Q: The target is an uncharacterized 14.6 kDa protein from the sodA1 3' region of Leptolyngbya boryana: MQTLAQMDILVVDDDPDTRDLLRFMLEDEGAIVTVAPNAKEALSLLERELPKLLVSDVAMPEMDGFELIGRVRELPKGETLPAIALTAYAREEDRQAALRSGFNDYLTKPVDPLELIRLVQQYCLAFPPDA

The starting design is an 80-residue minibinder: STVRITIRFEGDDPEQLRQAVEWILRQAEYLGLDVEVRVEGDTVTIEIRGLSPRAAMAIRSWVRILARWLGLEVRVEIEE

Predicted complex (target, then binder):
Amino acid sequence: MQTLAQMDILVVDDDPDTRDLLRFMLEDEGAIVTVAPNAKEALSLLERELPKLLVSDVAMPEMDGFELIGRVRELPKGETLPAIALTAYAREEDRQAALRSGFNDYLTKPVDPLELIRLVQQYCLAFPPDA
Amino acid sequence: STVRITIRFEGDDPEQLRQAVEWILRQAEYLGLDVEVRVEGDTVTIEIRGLSPRAAMAIRSWVRILARWLGLEVRVEIEE
Repeated sequence: MQTLAQMDILVVDDDPDTRDLLRFMLEDEGAIVTVAPNAKEALSLLERELPKLLVSDVAMPEMDGFELIGRVRELPKGETLPAIALTAYAREEDRQAALRSGFNDYLTKPVDPLELIRLVQQYCLAFPPDA
Repeated sequence: STVRITIRFEGDDPEQLRQAVEWILRQAEYLGLDVEVRVEGDTVTIEIRGLSPRAAMAIRSWVRILARWLGLEVRVEIEE
């Protein structure tokens, strides 16, 4: 079943294994997935065209995910872009920091593929492209 | 064409090995995959057959991530 058909999703993570995993899982559900290995390339893509959903690692070198989401929220129509943080930290204060920075939700690493798909479906289906 | 993936985790902490098995079995159940699991001392071997090459590569990426997080050694072999 392809519950994410034609949903454009941008995945940002500096780990190639994570990028490969997320692309496979989301494309298997029908999504159109773009990947970026760092926040700078991600921001370049976002400034040209916003996806339906952003999934971004927090801990990245140079520009981290907190700075990235801050920049995204300043873009035209970026204020309402659904965004999910990938965080290494399980503590509640770290999770709350991601939400305060502008992300709508979070997943802890290592990423559970089933939790990823469920959460992505939640945000894509909350704002579906109507047929 | 389908492939077989063989995953071997090694570690001296049984809880970490159990977590790895539990995570993989949960994904296998969701995806409808048949897995064989063998536990021998500090080694767990998981074999999955009937995968597309793309699916096997995704599983390889996932288990390497999991092993790093759990502090386990992992070897992965993909065979036709």

How does it sit?

A: It uses two helices. The first lays Trp23, Arg26, Gln27 and Tyr30 along the target's Pro110 to Leu114 stretch. On the second, Trp62 rests against target Leu21 and Pro113, Arg54 pairs with target Glu27, and Arg64 and Arg68 meet the acidic patch of target Asp15 and Asp17. These structures and all the binding changes are computed, not measured.

Q: Gain, loss or no change from binder edit Trp69→Val?

A: A predicted loss. Tryptophan covers target Ala88, Lys109 and Pro110, which valine is probably too short to do. The mutant cannot be placed reliably on the target.

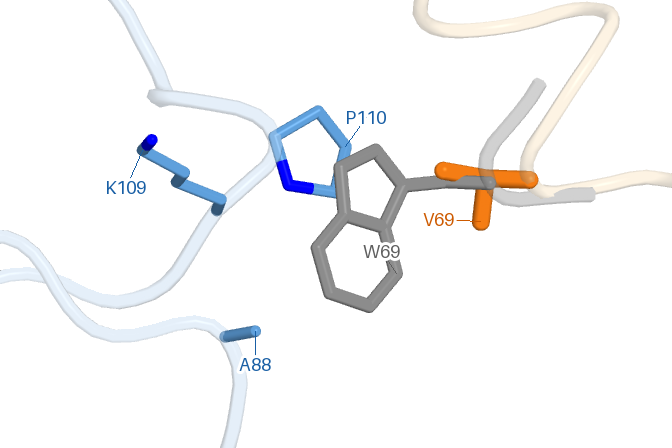
Trp69→Val near target Ala88, Lys109 and Pro110, with the old side chain gray, the new one orange and target residues blue. In every panel, a dashed line is a polar contact in that particular model; the description keeps to bonds found in a majority of the models.

Q: How does Arg26→Met compare with the baseline, the best design so far?

A: It matches it closely in predicted affinity, so the baseline stays. The salt bridge to target Asp112 goes, as does binder Gln27's hydrogen bond to it. New contacts with target Met25 and Asp20 may compensate.

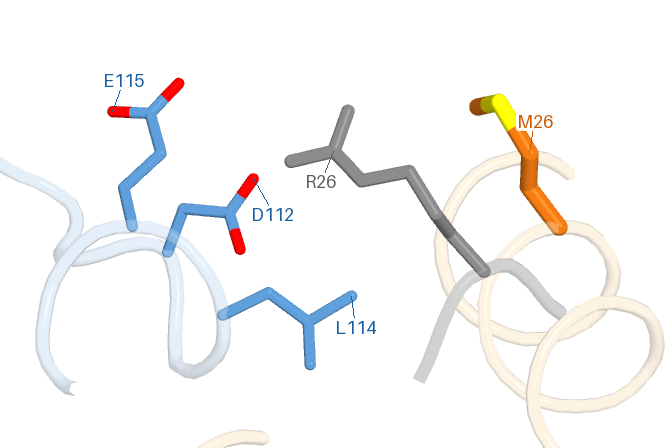
Arg26→Met with target Asp112, Leu114 and Glu115.

Q: Does Ser61→Val bind better or worse?

A: Worse; predicted binding drops. Serine lies against target Asp17, and a branched side chain may crowd that spot, though the mutant's position is uncertain.

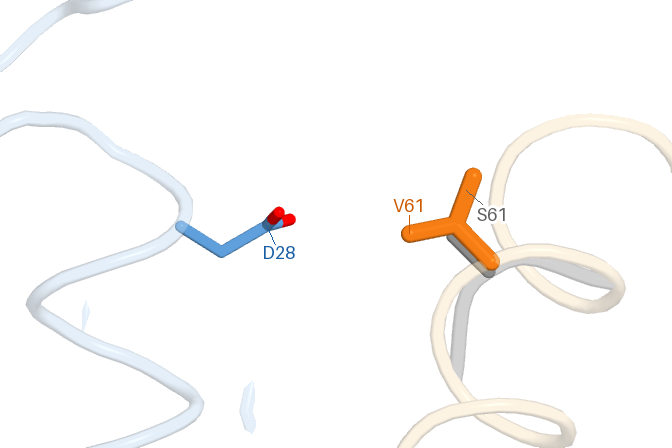
Ser61→Val near target Asp28, with the old binder overlaid on the new pose.

Q: How would Ser61→Ala change the interaction?

A: It is predicted to strengthen it, and this becomes the baseline. Alanine keeps the contact with target Asp17 and adds Asp20 and Leu21. Given valine's result, the site seems to suit something nonpolar but very small.

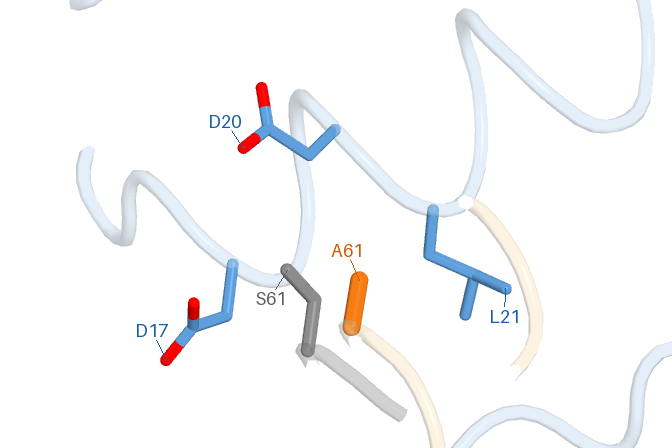
Ser61→Ala with target Asp17, Asp20 and Leu21.

Q: Does Arg64→Gln reduce binding?

A: Yes, sharply, in the prediction. Arginine forms a salt bridge with target Asp17 that neutral glutamine cannot make. No dependable pose emerges, but the lost charge is a likely cause.

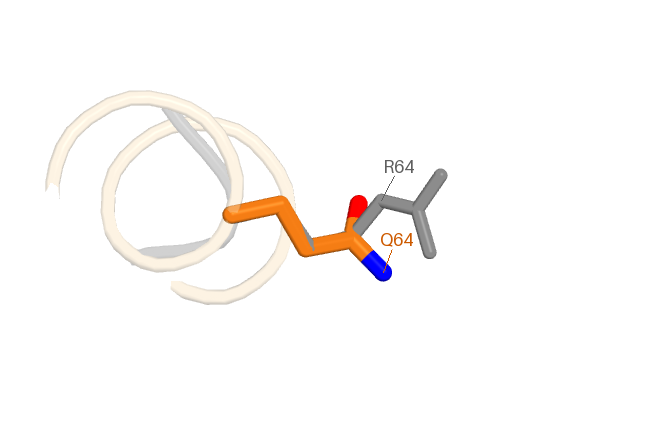
Arg64→Gln, with the old binder overlaid on the new pose.

Q: Rate Leu31→Asn: helps, hurts or neutral?

A: It hurts predicted binding badly. The baseline's leucine touches target Leu114, while the mutant has no trustworthy placement. Polar asparagine may both spoil that greasy contact and unsettle the helix.

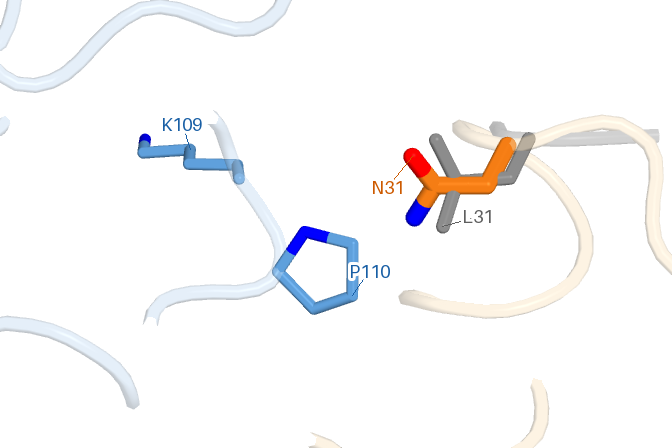
Leu31→Asn near target Lys109 and Pro110, with the binders superimposed.

Q: Gain, loss or no change from Leu31→Ile?

A: A computed loss. The binder docks differently, with isoleucine on target Ala88 and Pro110 instead of Leu114. Both side chains are hydrophobic, so shape apparently matters too.

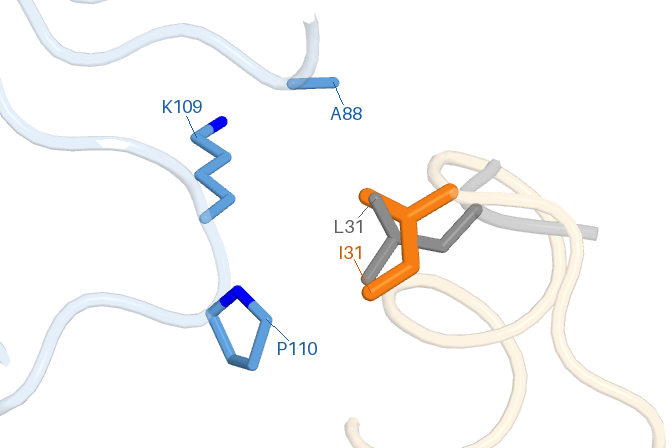
Leu31→Ile near target Ala88, Lys109 and Pro110, with the binders superimposed.

Q: How does Arg54→Trp compare with the baseline?

A: It falls far short in predicted affinity. Arginine lies against target Glu27 and Asp28, forming a salt bridge with the former. A bulky neutral ring probably suits these acids poorly, although the mutant's pose is unresolved.

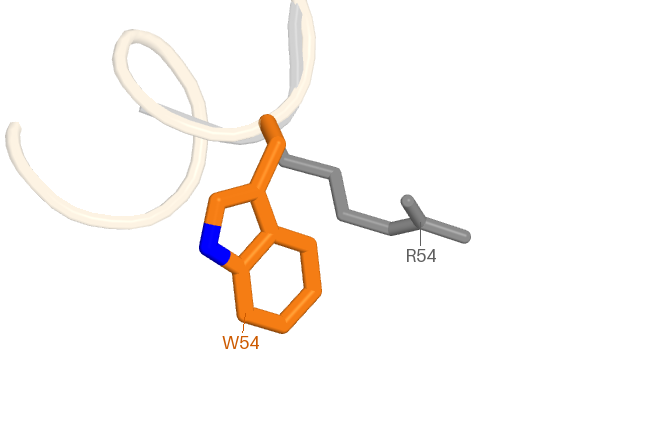
Arg54→Trp, with the old binder overlaid on the new pose.

Q: I'm deciding whether to order Ala55→Gln + Met57→Lys + Trp69→Tyr. Better or worse?

A: Better; modelled binding improves, and all three edits join the baseline. Each position keeps its target partner: 55 grazes Asp28, 57 rests on Phe24 and 69 on Pro110. Elsewhere, binder Gln27 picks up target Pro113, while binder Leu31 and Ala58 leave target Leu114 and Met25. These contacts don't explain the gain, and no single edit can take credit.

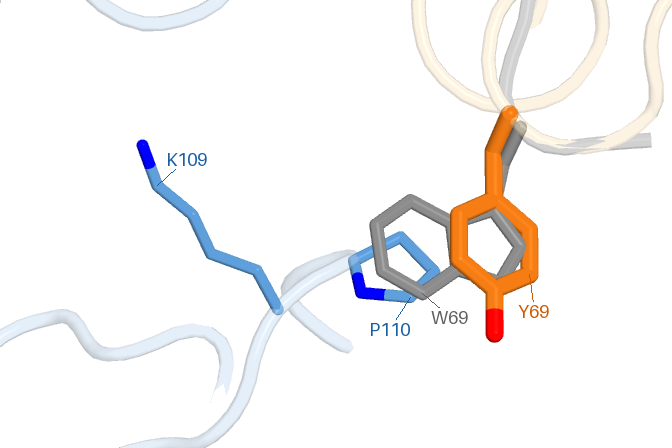
Trp69→Tyr with target Lys109 and Pro110.

Q: How would Gln55→Ala + Ala61→Ser + Tyr69→Trp change the interaction?

A: It is expected to weaken it greatly. Serine keeps target Leu21 but loses Asp17 and Asp20, position 55 loses its brush with target Asp28, and tryptophan adds target Lys109. Binder Gln27's hydrogen bond to target Asp112 also goes. The earlier single edit makes serine a suspect, but this mutant doesn't isolate it.

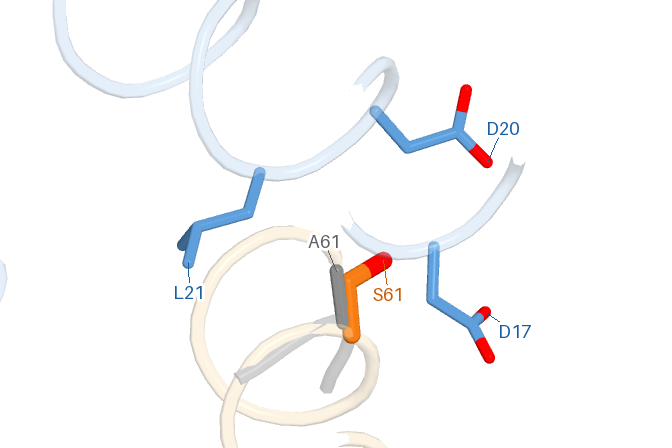
Ala61→Ser with target Asp17, Asp20 and Leu21.

Q: Does Arg54→Asp + Gln55→Ala + Tyr69→Trp reduce binding?

A: Yes, predicted binding falls. The salt bridge to target Glu27 disappears and the binder sits differently: position 55 moves to target Pro110, and position 69 leaves it for target Asp17, Asp20, Leu21 and Phe24. Repulsion between the new aspartate and the target's acids may contribute.

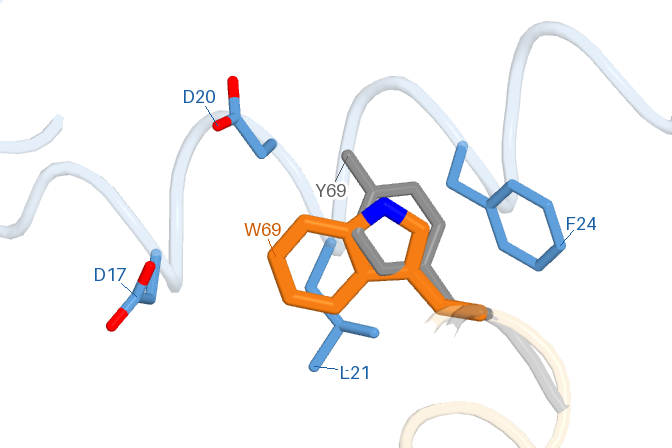
Tyr69→Trp near target Asp17, Asp20, Leu21 and Phe24, with the binders superimposed.

Q: Rate Gln27→Ile: helps, hurts or neutral?

A: It helps predicted binding greatly and is carried forward. Glutamine hydrogen-bonds to target Asp112 and touches Pro113 and Leu114, whereas isoleucine sits against target Met25 and Pro113. Binder Tyr30 gains target Met25 and a hydrogen bond to Glu29, and binder Leu31 reaches target Phe24, which binder Lys57 leaves. The first helix seems to fit the hydrophobic surface better, outweighing the lost hydrogen bond.

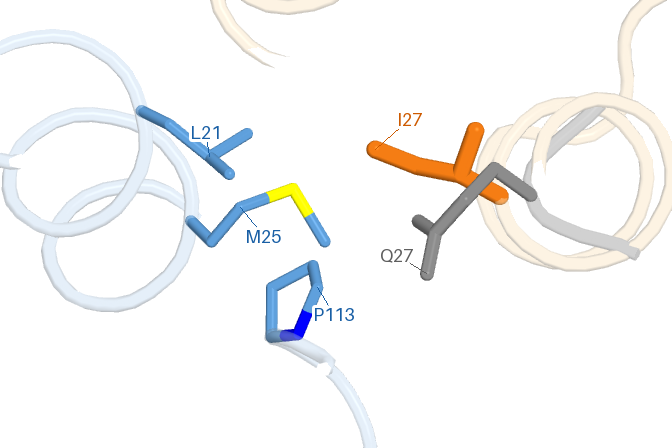
Gln27→Ile near target Leu21, Met25 and Pro113, with the binders superimposed.

Q: Gain, loss or no change from Arg54→Val + Ile65→His?

A: A large predicted loss. Valine keeps target Phe24 but forfeits the Glu27 salt bridge. Isoleucine touches target Asp17 and Thr18, while histidine hydrogen-bonds to target Thr18 and the Val111 backbone and reaches Leu21, Lys109 and Pro110. Meanwhile, binder Tyr30 and Leu31 lose their newly gained contacts. Either edit could be responsible.

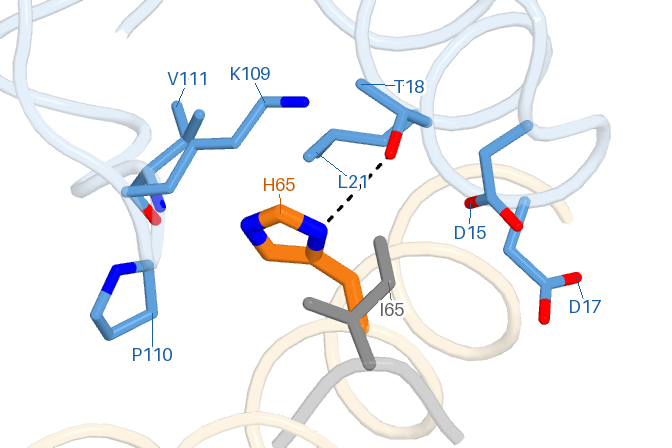
Ile65→His with target Asp15, Asp17, Thr18, Leu21, Lys109, Pro110 and Val111.

Q: How does Tyr30→Arg compare with the baseline?

A: It falls short in computed affinity. Arginine keeps target Leu114 but loses Met25 and the hydrogen bond to Glu29. Tyrosine probably suits this border by offering a ring to the nonpolar residues and a hydroxyl to the acid.

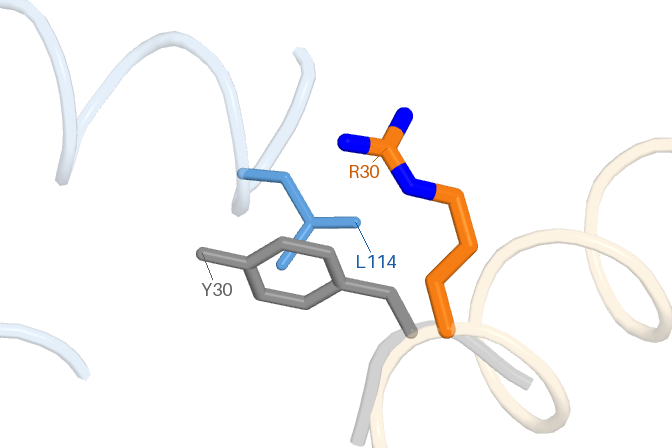
Tyr30→Arg near target Leu114, with the binders superimposed.

Q: Which design comes out best?

A: The one carrying Gln27→Ile + Ala55→Gln + Met57→Lys + Ser61→Ala + Trp69→Tyr. Its interface is modelled with confidence, and it is predicted to bind far better than the start: STVRITIRFEGDDPEQLRQAVEWILRIAEYLGLDVEVRVEGDTVTIEIRGLSPRQAKAIRAWVRILARYLGLEVRVEIEE

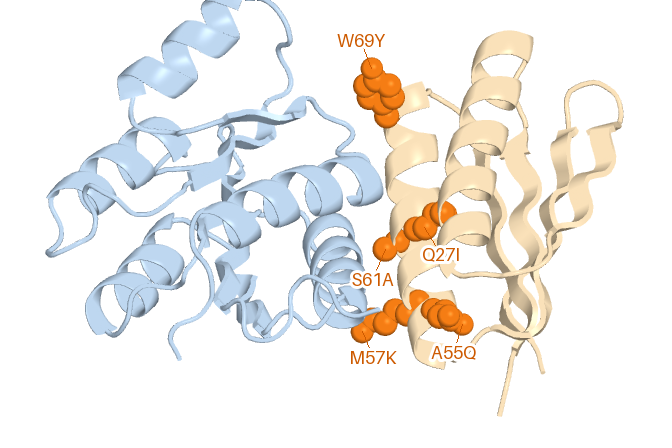
The final complex, with the target pale blue, the binder pale orange and side chains that differ from the start as orange spheres.

Q: What does this target want from a binder?

A: The predictions favor a hydrophobic centre flanked by positive charge. Binder Ile27, Leu31 and Trp62 cover target Leu21, Phe24, Met25 and Pro113, supported by tyrosine at binder position 30, a tiny alanine at 61 and an aromatic ring at 69. Binder Arg54 pairs with target Glu27, and binder Arg64 and Arg68 with the target's Asp15 and Asp17 patch. The roles of binder Trp62 and Arg68 rest on contacts alone, and its Arg26 appears replaceable, at least in the starting design.

On the binder, the predictions disfavor removing arginine at 54 or 64, anything larger than alanine among the residues tried at 61, valine at 69, arginine at 30, and asparagine or even isoleucine at 31.